# Mutating a minibinder against pyridoxamine 5'-phosphate oxidase

The target was pyridoxamine 5'-phosphate oxidase from Pseudonocardiaceae.

Target sequence: MSSADRMAFLAEVRVGLIAITRPERAPLAVPIWYDYEPGGDVLVMMGIGSLKDRLLREAGRFSLCVQQGEVPYKYVTAEGPVVAFEEGPSFERTAAIAARYLPREQAERFVSQIPSEGQVIVRMRPEKWLSTDYSGVDLGG

Starting binder: PTPEELAEAERFARRFIGALEQYLERYPDGRHAEKARAFLRFAAISGDAQAFRAAVIHMLGDPEDKPELYRLFRQQ

This is the structural model for those sequences.
Amino acid sequence: MSSADRMAFLAEVRVGLIAITRPERAPLAVPIWYDYEPGGDVLVMMGIGSLKDRLLREAGRFSLCVQQGEVPYKYVTAEGPVVAFEEGPSFERTAAIAARYLPREQAERFVSQIPSEGQVIVRMRPEKWLSTDYSGVDLGG
Amino acid sequence: PTPEELAEAERFARRFIGALEQYLERYPDGRHAEKARAFLRFAAISGDAQAFRAAVIHMLGDPEDKPELYRLFRQQ
């Protein structure tokens, strides 16, 4: 995929898979909501003190993989360093992430129930990309 | 969503709500009590089992951090 195609694919609304290294174990790999604009950083939200938060603070970097689970199959992985931990994010910032995945009213209702002081938005700057696009590949046989 | 997907989301929501309520009964001041209350409040005002399931799966956090809660969920 071209650089522009990878960025556009990552900017589409999909549930991501975050992968975080850890000592002497396989990486943690779990689904996550994220936000991304082409040319920008990947934003993920989590609870302060959670497993993801602790591992990210130790590792200082993560990978985010997104895929299209139907023909034509595609996936994009972006990876890079964490460049910021934004603790206690504003309602607007957290609602914007949730609104990618829920209708806006539901996203705002959800976020209003969660104290911001216990949350962090983690910002990762993409440095390396891996992508595959099986468009034009015959998978029928 | 298909009727089958909606029914599955409703079963998930009932089970997880039950686990959250039992968690709060057993650990009213536990490490995750405030988060459990937040998700119960969302369940009450949402009316949308798929939105609740999505929020639990992607935003509640990791089972390794909340073993007591997820054990209760498995028992539902």
């Amino acid at each position: 995929m071209s650089s522009a195609d990878r960025m556009a694919f990552l900017a589409e609304v999909r549930v991501g898979l975050i992968a975080i290294t850890r000592p002497e174990r396989a990486p943690l790999a779990v689904p996550i909501w994220y936000d991304y604009e082409p040319g920008g950083d990947v934003l993920v939200m989590m609870g302060i003190g959670s497993l993801k938060d602790r591992l990210l603070r130790e590792a200082g970097r993560f990978s985010l993989c997104v895929q299209q689970g139907e023909v034509p199959y595609k996936y994009v992985t972006a990876e890079g360093p964490v460049v910021a931990f934004e603790e206690g994010p504003s309602f607007e910032r957290t609602a914007a992430i949730a609104a990618r995945y829920l209708p806006r009213e539901q996203a705002e209702r959800f976020v209003s129930q969660i104290p911001s002081e216990g949350q962090v938005i983690v910002r990762m700057r993409p440095e390396k990309w891996l992508s595959t696009d099986y468009s034009g590949v015959d998978l029928g046989g | 969503p298909t009727p089958e997907e909606l029914a599955e989301a409703e079963r998930f929501a009932r089970r997880f709500i039950g686990a959250l309520e039992q968690y709060l009964e057993r650990y009213p001041d536990g490490r995750h009590a405030e988060k459990a209350r937040a998700f119960l409040r969302f369940a009450a005002i949402s009316g949308d089992a798929q939105a609740f399931r999505a929020a639990v799966i992607h935003m509640l956090g990791d089972p390794e951090d909340k073993p007591e809660l997820y054990r209760l969920f498995r028992q539902q």

All structures and binding changes described here were computed, and none was confirmed by measurement.

## 1. A51S and K66F

The binder's A51, in helix 3, grazed the target's L102 and Q106, while loop residue K66 made no lasting contact. Together, the mutations probably left the binder holding the target much more tightly, and this candidate became the template, the basis for further mutations.

S51 packed against target Q106, as did the binder's D48, while F66 stayed unengaged. A small polar side chain may suit that glutamine, although neither mutation was tested alone.

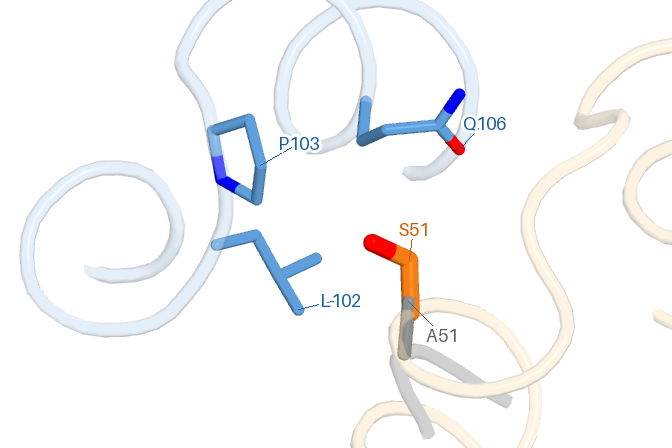
A51S beside target L102, P103 and Q106, with the old side chain gray, the new one orange and target residues blue. In every panel, a dashed line is a polar contact in that particular model; the discussion ignores those that don't recur across predictions.

## 2. R41V and A54E

R41, in helix 2, hydrogen-bonded to target Q113, including its backbone, and A54, in helix 3, rested on target W33. The pair severely compromised predicted affinity.

No reliable bound structure emerged. Valine cannot make arginine's side-chain hydrogen bonds, and glutamate may have been unwelcome against the tryptophan.

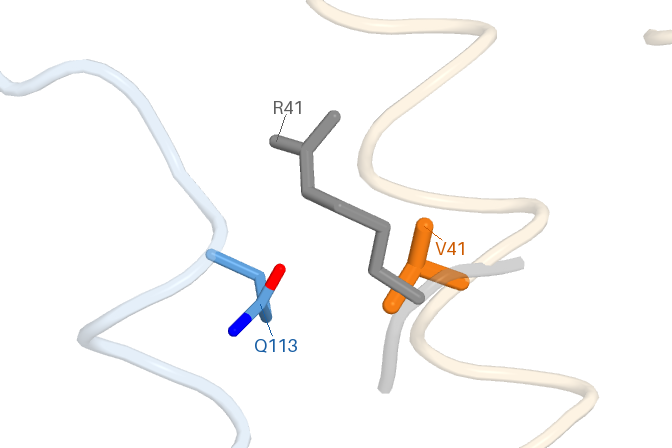
R41V beside target Q113.

## 3. A54R and D65L

A54 lay against target W33, while loop residue D65 packed on target S50 and hydrogen-bonded to the backbone of target L51. Modelled association was strongly disfavored relative to the template.

The binder shifted, its new R54 only brushing target W33, Y101 and L102, and L65 finding no steady partner. Losing the polar anchor at 65, or crowding position 54, could explain this.

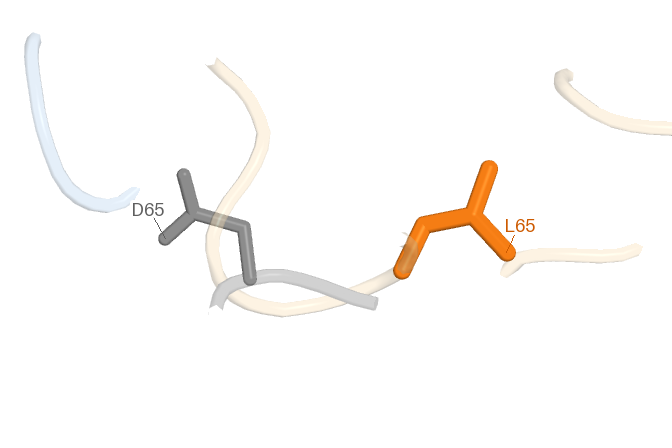
D65L, with the old binder laid onto the new pose and no target residue close enough to draw.

## 4. F42W and H58Q

F42, in helix 2, packed on target R109 and F110, and H58, in helix 3, on target V15 and W33. The predicted effect on binding was strongly negative.

The binder could not be placed with confidence. Tryptophan may have been too bulky, or glutamine a poor substitute for histidine's flat ring.

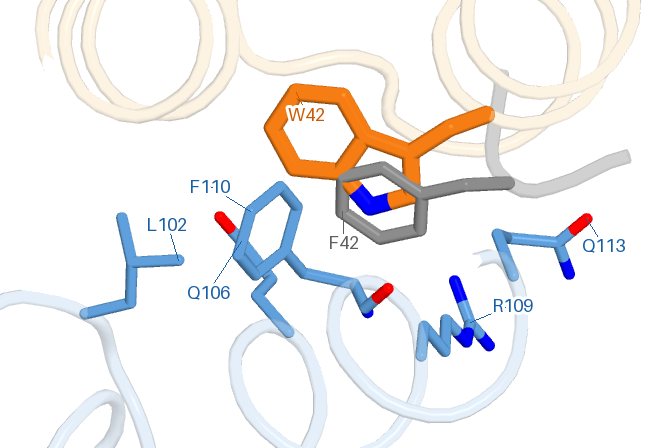
F42W among target L102, Q106, R109, F110 and Q113.

## 5. S46E and E64Q

In the binder's loops, S46 hydrogen-bonded with target Q106 and R109, largely through backbone atoms, and E64 lay against target L51. The target was predicted to associate far less readily with this candidate.

Its pose was uncertain. A long glutamate might disrupt the close approach at 46, while glutamine removed a negative charge near target R22 and R25.

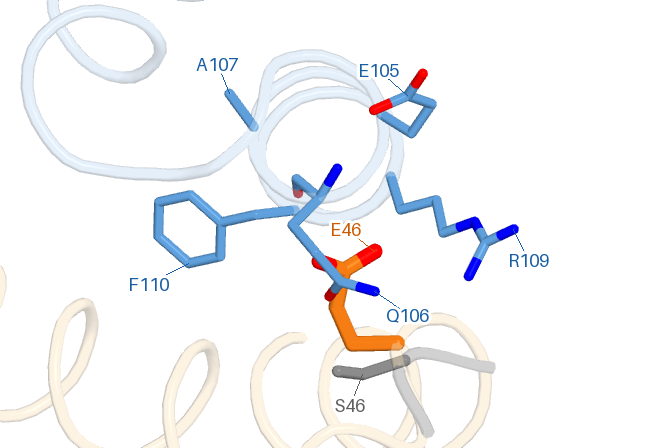
S46E, laid onto the template's pose, near target Q106, R109 and F110.

## 6. F42Y and M59K

F42 sat against target R109 and F110, while M59, in helix 3, packed among target W33, M45 and F110. This candidate probably bound much less tightly than the template.

No dependable pose was found. Tyrosine adds only a hydroxyl, so the likelier cause was lysine's charge entering a hydrophobic patch.

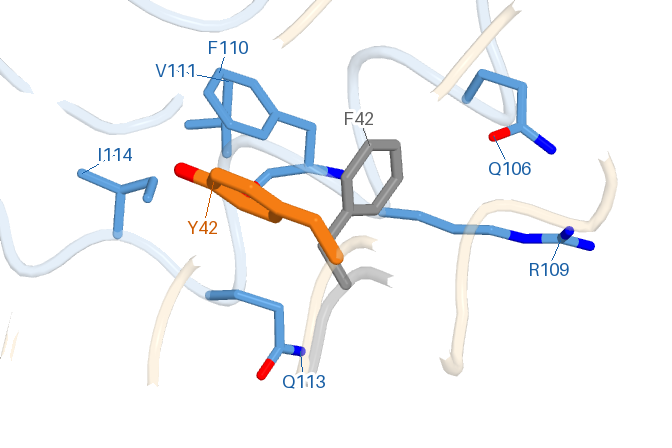
F42Y, laid onto the template's pose, near target Q106, R109, F110 and Q113.

## 7. A38V and F39N

In helix 2, A38 skimmed target Q113 and I114, and F39 packed on target F110 and I114. The mutations sharply reduced predicted affinity.

The complex could not be modelled convincingly. Asparagine gave up aromatic packing, and both replacements are less suited to a helix, so either may have contributed.

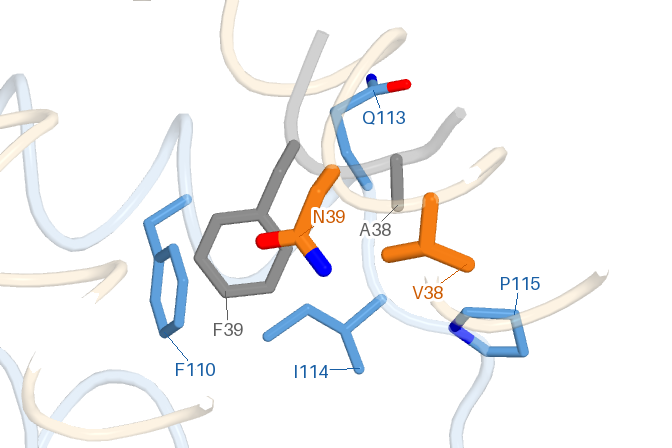
A38V and F39N near target F110, Q113, I114 and P115.

## 8. R41Y and A54R

R41 packed on and hydrogen-bonded to target Q113, and A54 contacted target W33. Computed association was heavily disfavored against the template.

The binder's placement was unresolved. A rigid tyrosine presumably could not reproduce arginine's hydrogen bonds, and position 54 may have had little room for a long, charged residue.

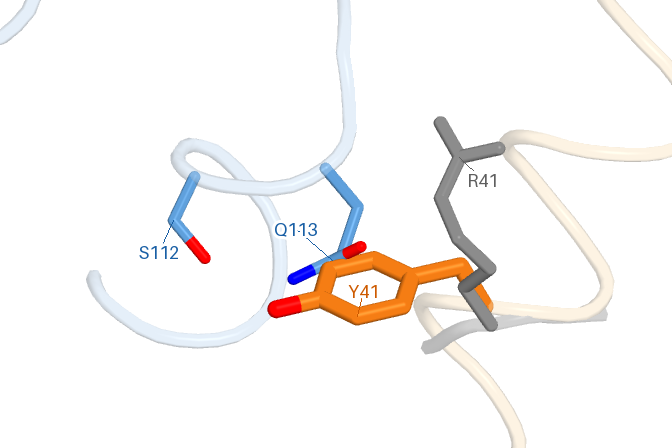
R41Y, laid onto the template's pose, beside target S112 and Q113.

## 9. F42Y and D65E

F42 packed on target R109 and F110, while D65 touched target S50 and hydrogen-bonded to the backbone of target L51. The predicted effect on binding was clearly positive, and this candidate became the template.

Y42 kept the ring's contacts, added packing on target Q113 and hydrogen-bonded to target Q106. E65 kept aspartate's contacts, packed on target L51 and formed a salt bridge with target R54. The binder's H58 also gained a hydrogen bond to target W33, although its D62 lost a salt bridge with target K52.

Both mutations plausibly helped by extending polar reach while preserving the original chemistry, but their shares could not be separated. Tyrosine's acceptance here also pointed to M59K as the problem in candidate 6.

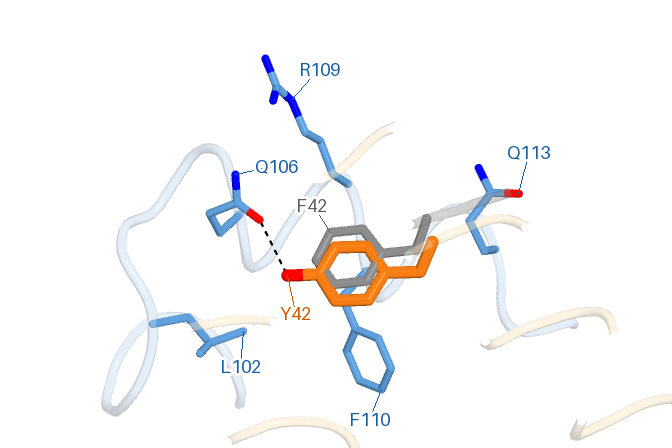
F42Y among target L102, Q106, R109, F110 and Q113.

## 10. D48E and E64R

Loop residue D48 leaned on target Q106, and E64 formed salt bridges with target R22 and R25. The target was expected to associate much less readily with this candidate than with the new template.

No trustworthy pose resulted. Repulsion between the binder's R64 and the target's arginines seemed a likelier cause than the modest lengthening at 48.

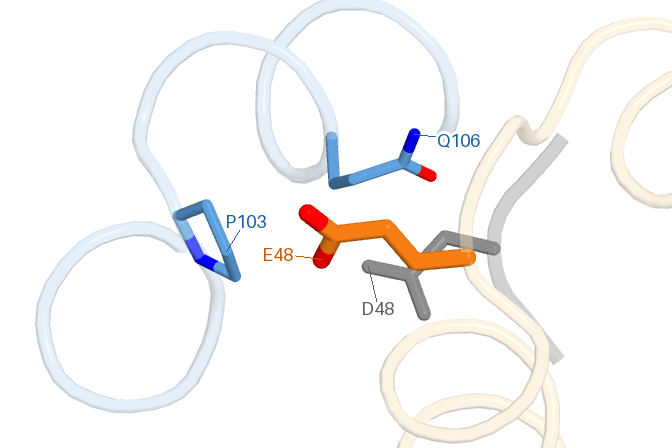
D48E, laid onto the template's pose, near target P103 and Q106.

## 11. I45V and M59R

I45, in helix 2, packed on target R109 and Q113 and made a backbone hydrogen bond to the former. M59 contacted target W33, M45 and F110. The mutations probably weakened binding greatly.

The bound arrangement was uncertain. As with lysine, burying a charge at 59 was the main suspect, though the shorter valine may also have cost packing.

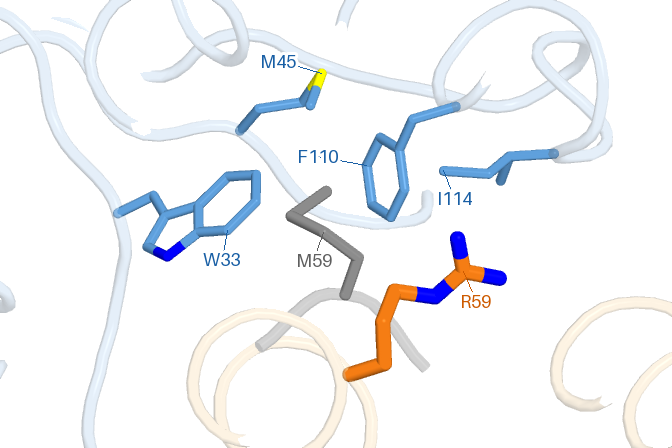
M59R among target W33, M45, F110 and I114.

## 12. A38K and F39Y

A38 lightly touched target Q113 and I114, and F39 packed on target F110. This pair cut predicted affinity drastically.

The model settled on no convincing pose. Lysine may have crowded position 38, or tyrosine's hydroxyl may have lacked a partner in nonpolar surroundings.

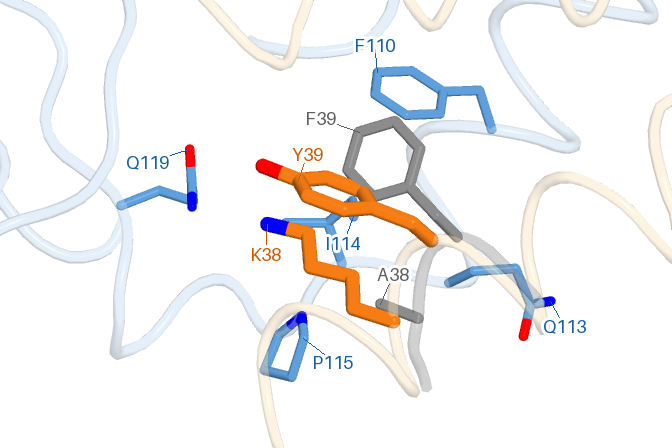
A38K and F39Y, laid onto the template's pose, near target F110, Q113 and I114.

## 13. F39L and E64L

F39 rested on target F110, while E64 paired with target R22 and R25. Modelled association was disfavored relative to the template, plainly though not drastically.

Each leucine made only glancing contact with those partners. The binder's H58 also traded its contacts with target V15, P31 and W33 for packing on target F110. Leucine apparently replaced neither the ring nor the charge well.

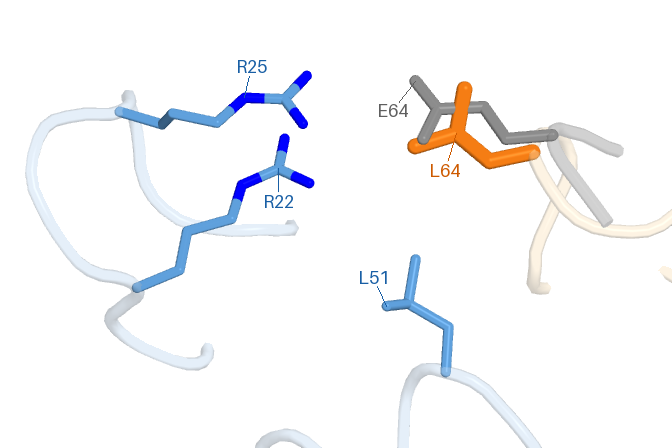
E64L near target R22, R25 and L51.

## 14. D62L and E64K

Loop residue D62 packed on target L51, and E64 was salt-bridged to target R22 and R25. The computed effect on binding was severely negative.

No pose could be assigned confidently. Lysine was probably repelled by the target's arginines, and D62L removed another negative charge from the same loop.

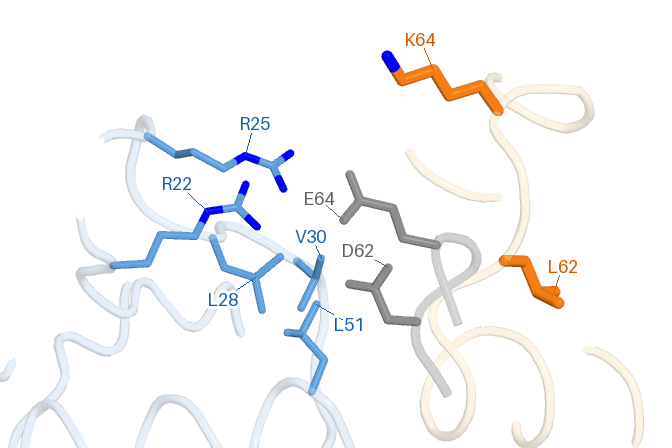
D62L and E64K, laid onto the template's pose, near target R22, R25 and L51.

## 15. S51E and E65R

The binder's S51 packed on target Q106, while E65 engaged target S50, L51 and R54. The target was predicted to associate far less readily with this candidate.

The complex remained ill-defined. Arginine at 65 would face the like charge of target R54, and glutamate may have been too large at 51.

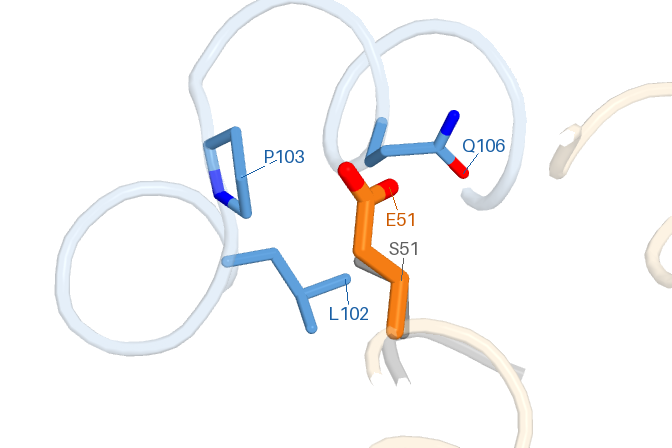
S51E, laid onto the template's pose, near target L102, P103 and Q106.

## 16. A54V and D62K

The binder's A54 just reached target W33 and L102, and D62 lay against target L51. This candidate probably bound far more weakly than the template.

Its position on the target was unclear. Lysine added positive charge near a basic surface, and even valine may have crowded position 54, though the template's light contacts did not settle this.

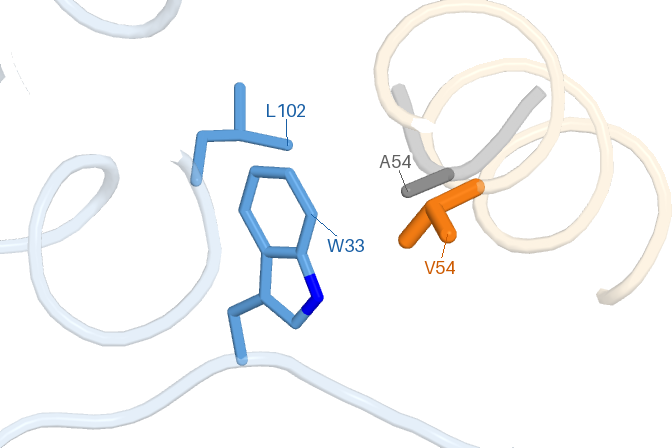
A54V, laid onto the template's pose, beside target W33 and L102.

## 17. A38W and H58E

A38 grazed target Q113 and I114, while H58 packed on target V15, P31 and W33 and hydrogen-bonded to the tryptophan. The mutations badly compromised predicted affinity.

No credible pose emerged. Glutamate likely suited this mostly nonpolar site poorly, and tryptophan may have overfilled position 38.

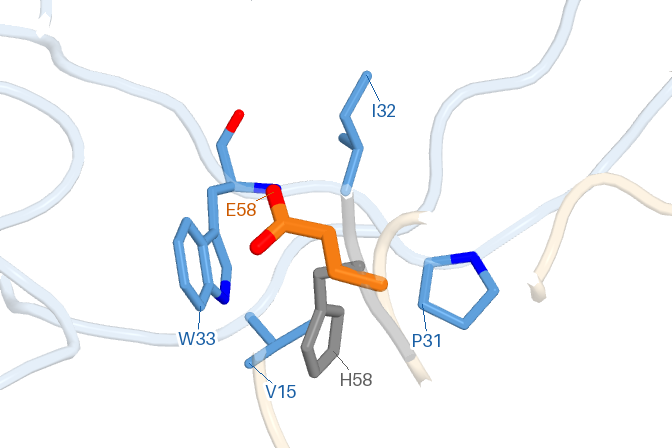
H58E, laid onto the template's pose, near target V15, P31, I32 and W33.

## The best design and what the target wants

Candidate 9 was the best overall. It carried F42Y, A51S, D65E and K66F, had a confidently modelled interface, and was predicted to bind far better than the starting binder.

Final binder: PTPEELAEAERFARRFIGALEQYLERYPDGRHAEKARAFLRYAAISGDAQSFRAAVIHMLGDPEEFPELYRLFRQQ

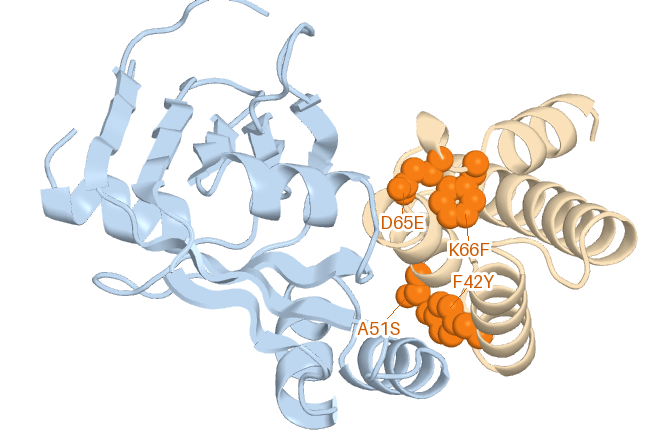
The final complex, with the target pale blue, the binder pale orange and side chains that differ from the start as orange spheres.

Because mutations came in pairs, preferences at single positions remain inferences. The predictions favor a hydrophobic center, with the binder's F39, Y42, A55 and M59 around target F110, and a ring at 58, histidine here, against target V15, P31 and W33.

Beside that center, they favor hydrogen bonds from the binder's R41 to target Q113 and from Y42 and S46 to target Q106, supported by packing from I45, D48 and S51. They also favor an acidic binder loop, with D62 retained, E64 facing target R22 and R25, and E65 reaching target R54.

The predictions argue against positive charge or leucine at that loop's acidic positions, charge at 59, replacing the rings at 39 and 58, and enlarging the small residues at 38, 46 and 54. The changes they favored at the interface were modest ones, adding a hydroxyl or a little reach to a side chain already facing the target.